# Stepwise mutation of a nanobody against a molybdopterin-dependent oxidoreductase

Target, a molybdopterin-dependent oxidoreductase: MEDNSEKKNRSRLPPGQHVIDRFPVLQKGRVAHIQRENYTLQLTGEVENRKEFSLDELRDLIDTKITADIHCVTSWSKFDTEWEGISFTKLLELVKPKGTAHFVEFLCADGGFTTTVPIEKIKSQNALLALKYDGVALGDKHGGPVRAVIPELYFYKSAKWVRRISFLEEDRLGYWEKGGYSNKADPWKEQRYRSDDKKG

Starting nanobody, numbered sequentially along its chain: EVQLVESGGGLVQAGGSLRLSCAASGSISDALFVGWYRQAPGKQRVVVASIDPYGYIAYSNSVKGRFTISRDNAKNTVYLQMNSLKPEDTAVYYCWLLYYPESDYWGQGTQVTVSS

Here is the predicted structure of the unmutated complex.
Amino acid sequence: MEDNSEKKNRSRLPPGQHVIDRFPVLQKGRVAHIQRENYTLQLTGEVENRKEFSLDELRDLIDTKITADIHCVTSWSKFDTEWEGISFTKLLELVKPKGTAHFVEFLCADGGFTTTVPIEKIKSQNALLALKYDGVALGDKHGGPVRAVIPELYFYKSAKWVRRISFLEEDRLGYWEKGGYSNKADPWKEQRYRSDDKKG
Amino acid sequence: EVQLVESGGGLVQAGGSLRLSCAASGSISDALFVGWYRQAPGKQRVVVASIDPYGYIAYSNSVKGRFTISRDNAKNTVYLQMNSLKPEDTAVYYCWLLYYPESDYWGQGTQVTVSS
Repeated sequence: MEDNSEKKNRSRLPPGQHVIDRFPVLQKGRVAHIQRENYTLQLTGEVENRKEFSLDELRDLIDTKITADIHCVTSWSKFDTEWEGISFTKLLELVKPKGTAHFVEFLCADGGFTTTVPIEKIKSQNALLALKYDGVALGDKHGGPVRAVIPELYFYKSAKWVRRISFLEEDRLGYWEKGGYSNKADPWKEQRYRSDDKKG
Repeated sequence: EVQLVESGGGLVQAGGSLRLSCAASGSISDALFVGWYRQAPGKQRVVVASIDPYGYIAYSNSVKGRFTISRDNAKNTVYLQMNSLKPEDTAVYYCWLLYYPESDYWGQGTQVTVSS
């Protein structure tokens, strides 16, 4: 009784990916440890209204919950992840980006890691600044207390331990991109490496 | 402070092979990225291959399938095996290690010249 619609339903998986049940344990990853009571998030750059939020203020701003599939550039995908946090739409309304704001740079607590995305990528319906994963506050290993979640892009663009969001006129290469990973990071175009950035 | 010395460059005919080595003066096991960049005359230095913090490898499309990066942590050495070389591969090749986002080290470079 099954028809070809099951083939179409399998299209949740971008080219070259396979499904996993849990995030891999890293042998050589870094985990930032942030004192929650001292945490602040800065929004700055090409905006009308610069902002700085405590963690309590961010919790009061929570307005959205999403279910999203996560795609890693190293070929694994995890389906049906649940995130709760602040829509970028709300954040953009608060800071009011200038006409010159074309890119958004995330700065992480752990040693100056950065990554940058076109501002259009945070305007997506599924992108948010997450404070909770699976109904509980984000732990350090999941990028807590605050992380970006941008499911449209490979997961290294979903910055962990975010301390600063800077609105920029011009693009910048971040940490993974300096190592040769794509700056566009589109899983559906299979943009894994910087040489793939021309895939249209 | 880590010093990097590349070797194995030279002149080779198109279709030939070379193996580059990068000897590090200290441990490479703690590097977050190890990699190779290259710079052709008059062009910017670009990444060719790297091993990321999780042990996965990124290749530029121009070398994928022809080049292989590897590392030997016990010898503190990074390698680049270059097969099926093309004139377009002519460049100075640089070893690159990244220990922390703003703490990277570069070798002095080794010339690779691929003749037609």

All structures and binding effects described here are inferred by computation rather than measured.

## Step 1. Positions 33, 52 and 54

Together, Phe33→Met, Asp52→Thr and Tyr54→Arg are a predicted setback, so the starting design remains the incumbent. All three original side chains lie against target Trp176, and binder Asp52 also hydrogen-bonds to target Tyr181. The variant has no reliable pose, and the loss cannot be assigned to any one mutation.

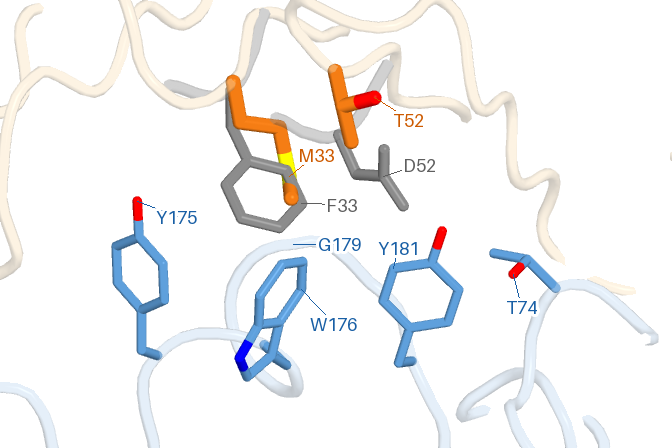
Phe33→Met and Asp52→Thr overlaid on the earlier pose, with old side chains gray, new ones orange and target residues, including Trp176 and Tyr181, blue. Only one of the repeated predictions is pictured each time, with dashes for its possible hydrogen bonds; the text follows the consensus of the predictions, so the two can differ.

## Step 2. Positions 32, 33 and 58

With Leu32→Gln, Phe33→Met and Ala58→Thr, predicted binding gets much worse. In the incumbent, these positions cover an aromatic patch formed by target Tyr175, Trp176, Tyr181 and Tyr193. More polar or flexible side chains may suit it poorly, although their placement is uncertain and their effects cannot be separated.

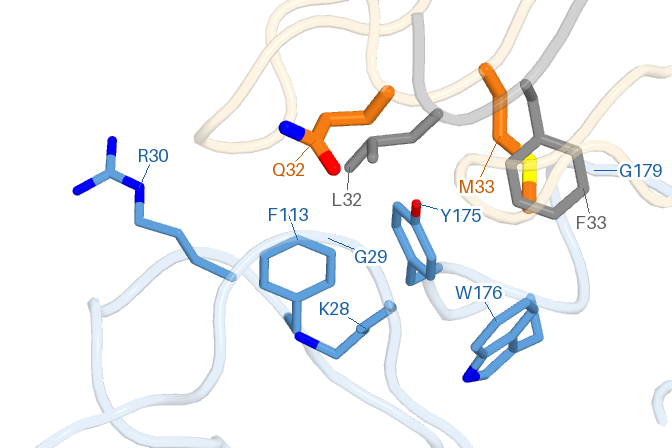
Leu32→Gln and Phe33→Met with target Phe113, Tyr175 and Trp176.

## Step 3. Position 101

Pro101→Leu is evaluated next, and the result is expected to bind far more loosely than the incumbent. This CDR3 proline rests against target Gly111 and Gly112, whereas leucine cannot be placed with confidence. The ring may hold the loop in a shape that fits the target backbone.

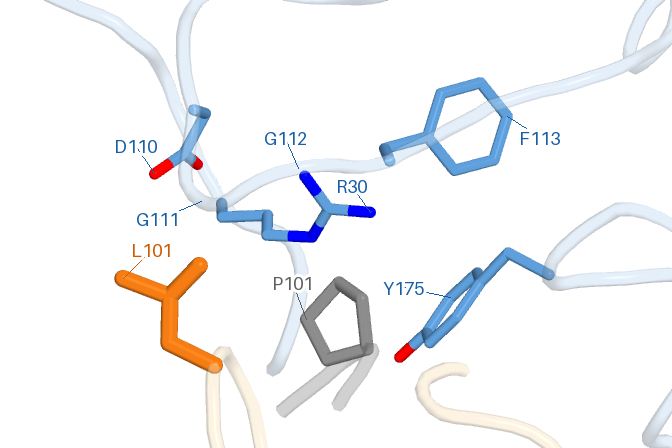
Pro101→Leu overlaid on the earlier pose, with target Gly111 and Gly112.

## Step 4. Position 33

The Phe33→Leu variant looks, as modelled, like a much worse binder than the incumbent. Phenylalanine contacts target Tyr175, Trp176, Gly179 and Tyr181. Leucine's contacts are unresolved, but the result suggests that hydrophobicity cannot substitute for a broad, flat ring here.

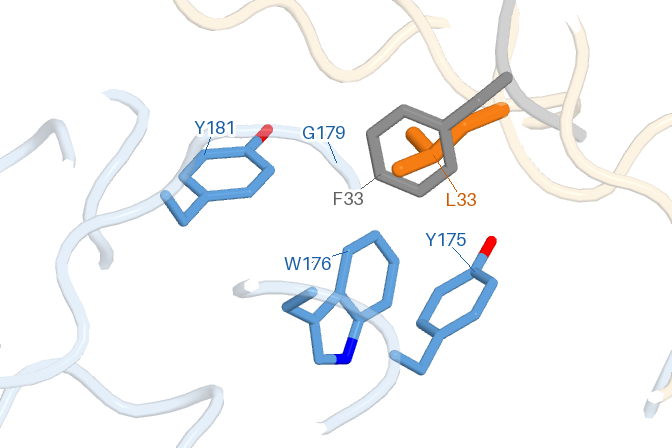
Phe33→Leu with target Tyr175, Trp176, Gly179 and Tyr181.

## Step 5. Position 58

Ala58→Gly amounts to a predicted setback. The alanine sits against target Tyr181 and Tyr193, and the variant yields no dependable pose. Removing the methyl group plausibly costs packing and loosens the CDR2 backbone.

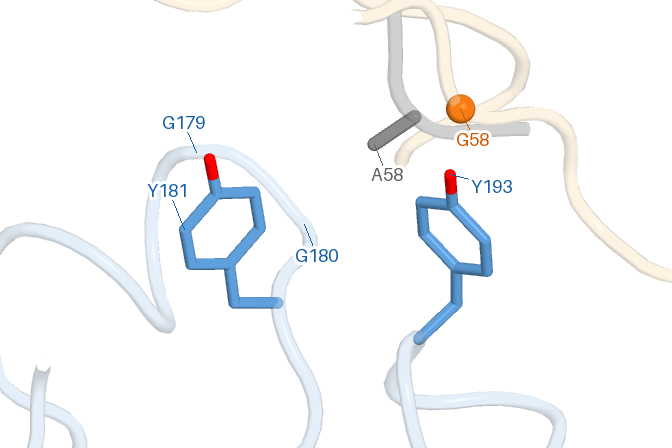
Ala58→Gly with target Gly180, Tyr181 and Tyr193.

## Step 6. Positions 30, 31 and 58

When Asp30→Asn, Ala31→Leu and Ala58→Gly are combined, computed binding falls sharply. The drop exceeds that for glycine alone, suggesting an added cost from the CDR1 pair. Contacts do not explain this, since neither Asp30 nor Ala31 steadily touches the target and the variant's pose is uncertain.

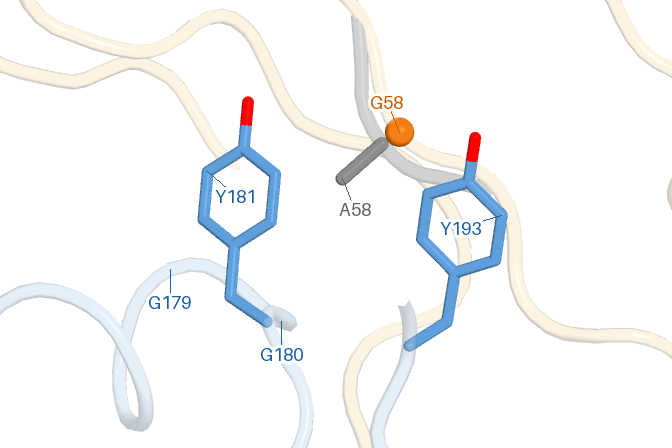
Ala58→Gly overlaid on the earlier pose, with target Tyr181 and Tyr193.

## Step 7. Position 56

The mutation under evaluation is Tyr56→Gln, and it gives a predicted looser binder than the incumbent. Both side chains contact target Thr74, but elsewhere binder Pro101 loses its contact with target Gly111. The aromatic ring may seat the nanobody better than a flexible amide does.

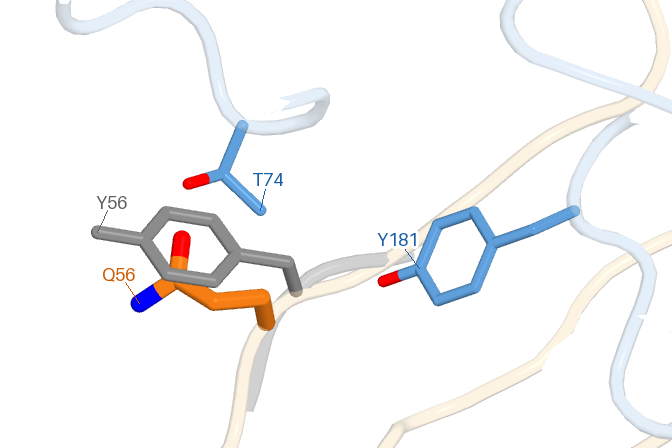
Tyr56→Gln with target Thr74 and Tyr181.

## Step 8. Position 31

The Ala31→Val variant appears, by prediction, to bind far worse than the incumbent. Alanine has no persistent target contact and valine is not reliably placed, so the contacts offer no explanation. A larger residue might disturb the shape of CDR1, which would also fit the leucine in step 6.

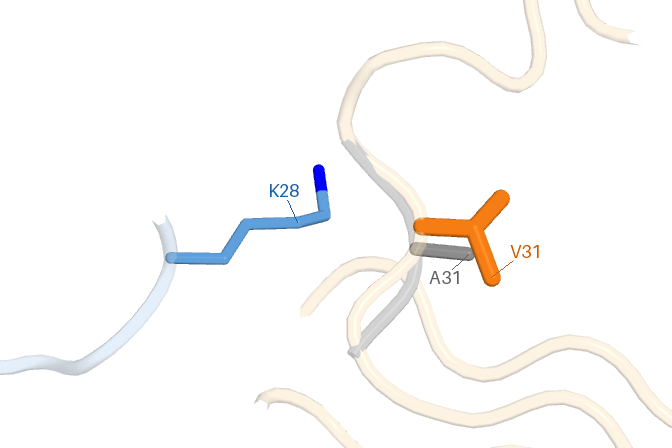
Ala31→Val overlaid on the earlier pose, with target Lys28.

## Step 9. Position 33

For Phe33→Tyr, the computed result is a large setback. Tyrosine retains the ring but adds a hydroxyl, and no trustworthy pose emerges. Taken with step 4, this suggests that the site around target Trp176 and Tyr181 needs an aromatic ring but cannot accommodate a polar tip.

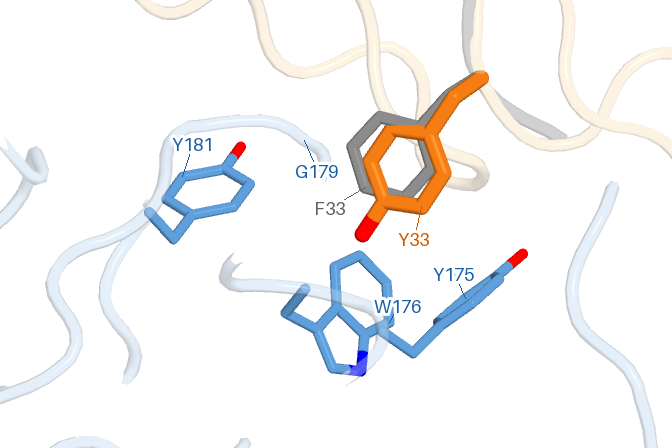
Phe33→Tyr overlaid on the earlier pose, with target Tyr175, Trp176 and Tyr181.

## Step 10. Position 32

With Leu32→Ile, modelled binding becomes much weaker. Leucine lies against target Tyr175, while the contacts of its isomer are undetermined. Moving the branch point next to the backbone may spoil the fit even though size is conserved.

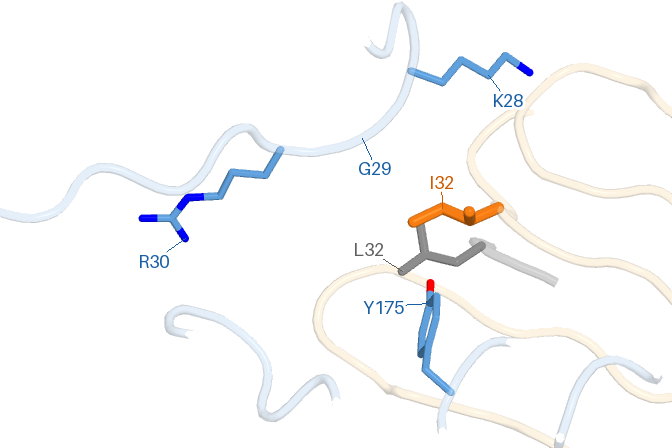
Leu32→Ile with target Lys28, Arg30 and Tyr175.

## Step 11. Position 32

Leu32→Val is assessed here, and the result is expected to bind far more loosely than the incumbent, still the starting design. Valine, which gives no clear pose, branches like isoleucine and is shorter. Both may struggle to reach target Tyr175 as leucine does.

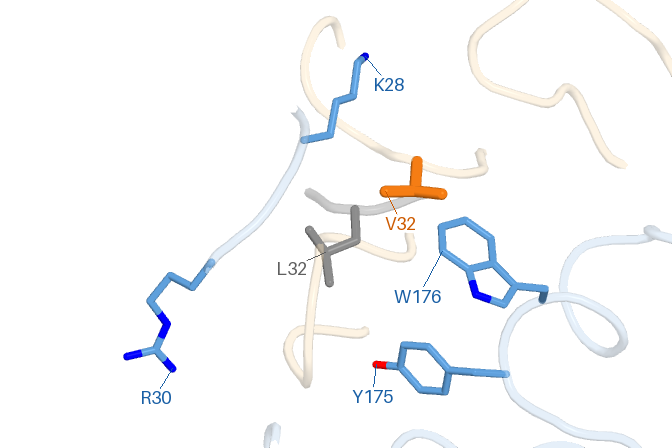
Leu32→Val with target Tyr175 and Trp176.

## Step 12. Positions 53, 58 and 102

The variant carrying Pro53→Ile, Ala58→Pro and Glu102→Asn looks like a far better binder in the predictions and becomes the incumbent, with all three mutations carried forward.

Binder Pro53 touches target Trp176, whereas isoleucine lies against target Lys28 and Gly29. Binder Pro58 keeps alanine's contacts with target Tyr181 and Tyr193 and adds Gly180. Binder Glu102 has no steady partner, but asparagine rests against target Tyr175 and hydrogen-bonds to it through both backbone and side chain. Elsewhere in the binder, Leu32 gains contact with target Trp176, while Phe33 and Asp52 lose packing against target Tyr175 and Tyr181, respectively.

A stiffer backbone at position 58, the new hydrogen bonds and the removal of a negative charge could each contribute, but no variant isolates them.

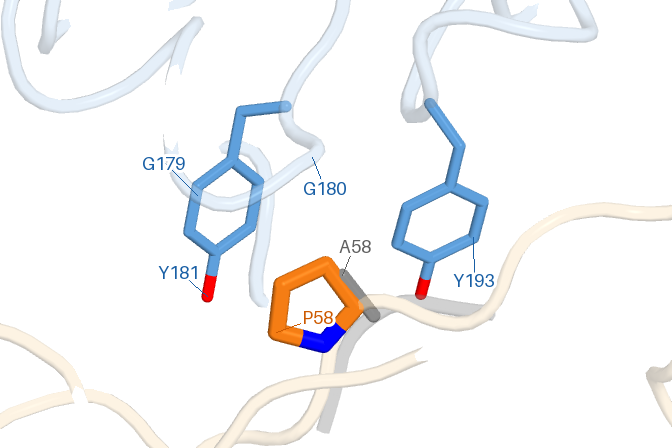
Ala58→Pro with target Gly180, Tyr181 and Tyr193.

## Step 13. Positions 54, 56 and 96

Tyr54→Pro, Tyr56→Trp and Trp96→Gln add up to a large predicted setback. In the incumbent, position 54 contacts target Leu26, Lys28 and Trp176, position 56 meets target Thr74, and position 96 covers target Lys178 and Gly179. Lost aromatic surface at positions 54 and 96 is a plausible cause, but the new pose is unreliable and the effects are confounded.

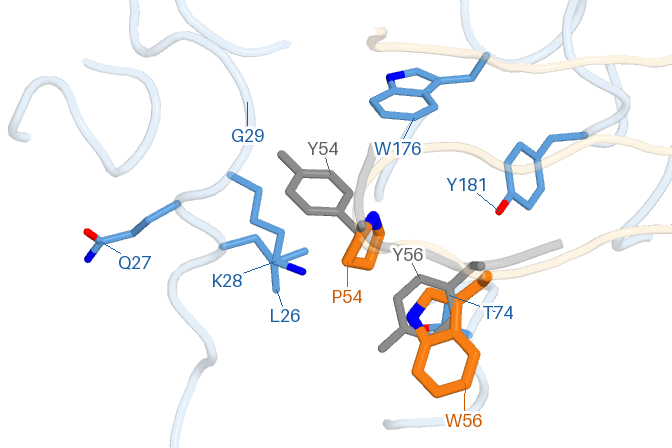
Tyr54→Pro and Tyr56→Trp overlaid on the earlier pose, with target Leu26, Lys28, Thr74 and Trp176.

## Step 14. Position 32

With Leu32→Phe, predicted binding gets better, and this variant becomes the incumbent. Leucine at this stage contacts target Phe113 and Trp176, whereas phenylalanine lies against target Tyr175 and Trp176. Binder Tyr100 also gains packing and a hydrogen bond with target Asp110. The larger ring probably spans the neighboring aromatics better and, like leucine, avoids the early branching of isoleucine and valine.

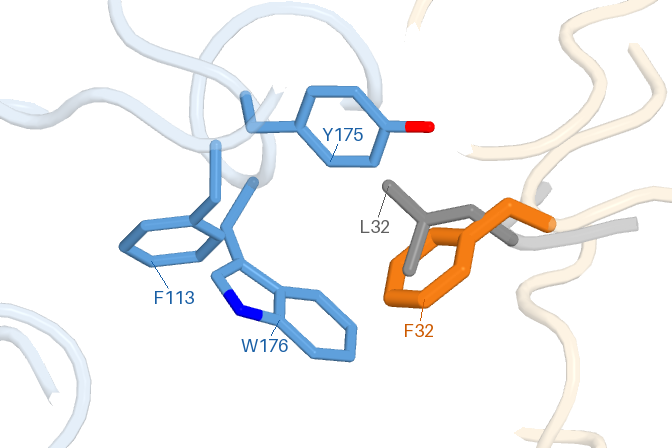
Leu32→Phe with target Phe113, Tyr175 and Trp176.

## Step 15. Positions 32, 53 and 96

Phe32→Val, Ile53→Glu and Trp96→His are evaluated together, giving a much looser computed binder than the incumbent. The mutations shrink the side chains facing target Tyr175, Trp176, Lys178 and Gly179, and replace the nonpolar neighbor of target Lys28 with an acid. The new contacts are unknown. Valine is also unfavorable in step 11, but its share of this loss is unclear.

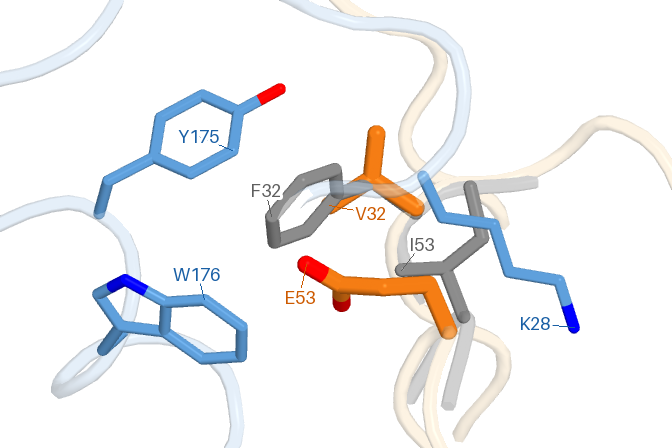
Phe32→Val and Ile53→Glu overlaid on the earlier pose, with target Lys28, Tyr175 and Trp176.

## Step 16. Position 52

The Asp52→Tyr variant is modelled as a far worse binder than the incumbent. Aspartate sits against target Trp176 and hydrogen-bonds to target Tyr181. Tyrosine cannot be positioned reliably, and it may be too bulky to preserve that bond despite the aromatic surroundings.

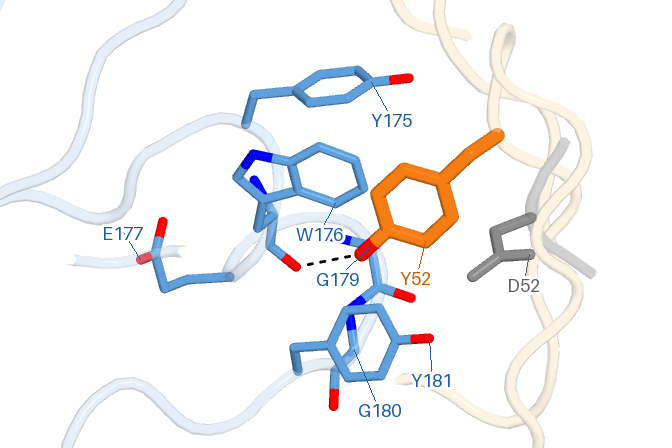
Asp52→Tyr with target Trp176 and Tyr181.

## Step 17. Position 58

Pro58→Asp represents a large predicted setback. Proline fits against target Gly180, Tyr181 and Tyr193, while the variant has no well-defined pose. Aspartate probably sacrifices rigidity and brings a charge into a site that prefers compact, nonpolar packing.

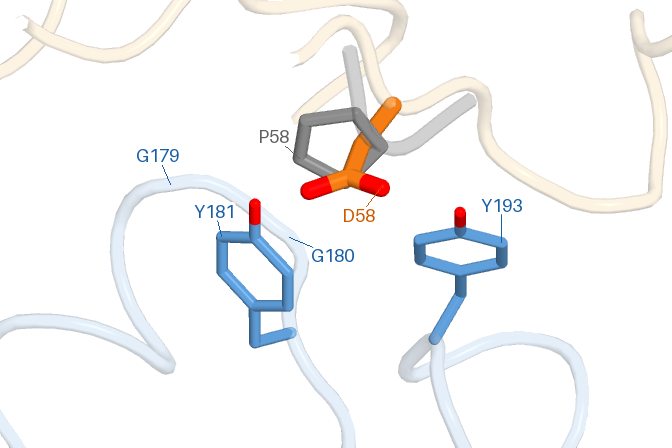
Pro58→Asp overlaid on the earlier pose, with target Gly180, Tyr181 and Tyr193.

## Step 18. Position 53

With Ile53→Val, predicted binding stays about where it is, and the incumbent keeps isoleucine. The shorter valine loses the contact with target Lys28 and finds no steady replacement, suggesting that this contact contributes little.

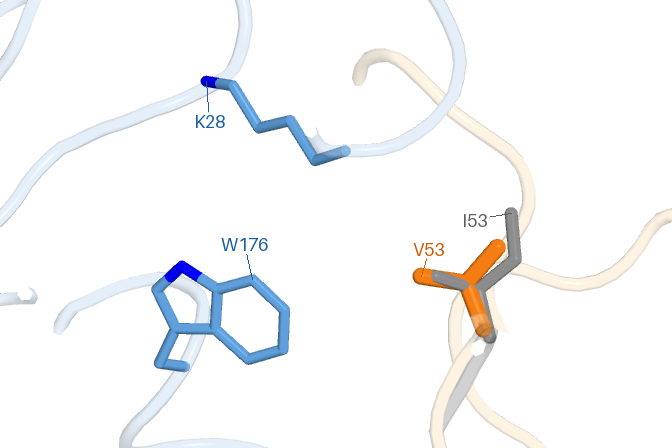
Ile53→Val with target Lys28 and Trp176.

## Final design and the target's preferences

The best design overall comes from step 14: EVQLVESGGGLVQAGGSLRLSCAASGSISDAFFVGWYRQAPGKQRVVVASIDIYGYIPYSNSVKGRFTISRDNAKNTVYLQMNSLKPEDTAVYYCWLLYYPNSDYWGQGTQVTVSS

It carries Leu32→Phe, Pro53→Ile, Ala58→Pro and Glu102→Asn and is predicted to bind far better than the starting nanobody. Its interface is modelled with moderate confidence.

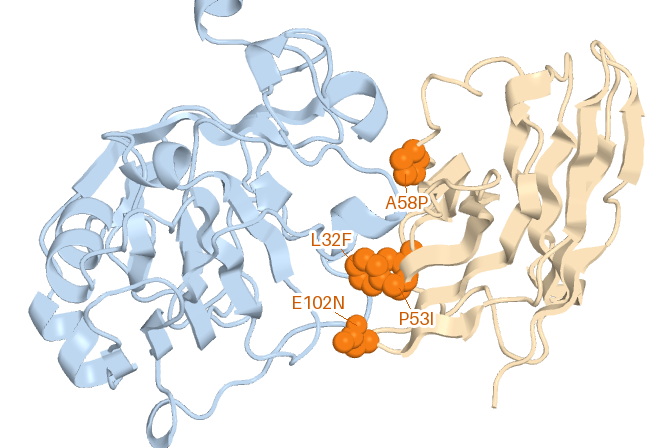
The final complex, with the target pale blue, the binder pale orange and side chains that differ from the start as orange spheres.

The predictions favor a binder that covers the target's helical stretch from Tyr175 to Gly179 and the adjoining Gly180 and Tyr181. Phenylalanine is the best residue tested at binder positions 32 and 33. Position 52 favors a short hydrogen-bond acceptor, aspartate, for target Tyr181. Position 58 favors compact nonpolar bulk, with alanine ahead of glycine and proline far ahead of aspartate. Tyrosine is preferred to glutamine at position 56, and proline to leucine at 101, while position 53 accepts isoleucine or valine.

Around this core, binder Tyr54, Trp96 and Leu98 supply packing, and binder Tyr100 hydrogen-bonds to target Asp110. Binder Tyr37, Ser50 and Asn61, which are never mutated, hydrogen-bond to target Lys178, Gly179 and Ser195, respectively. The CDR3 details are less certain: in the final model, the backbone of binder Pro101 bonds to target Tyr175, while binder Asn102 lies against target Gly112.

The predictions disfavor β-branched residues at binder position 32, leucine or tyrosine at 33, a bulky ring at 52 and a negative charge at 58. They also argue against enlarging binder Ala31, even though it makes no steady contact with the target.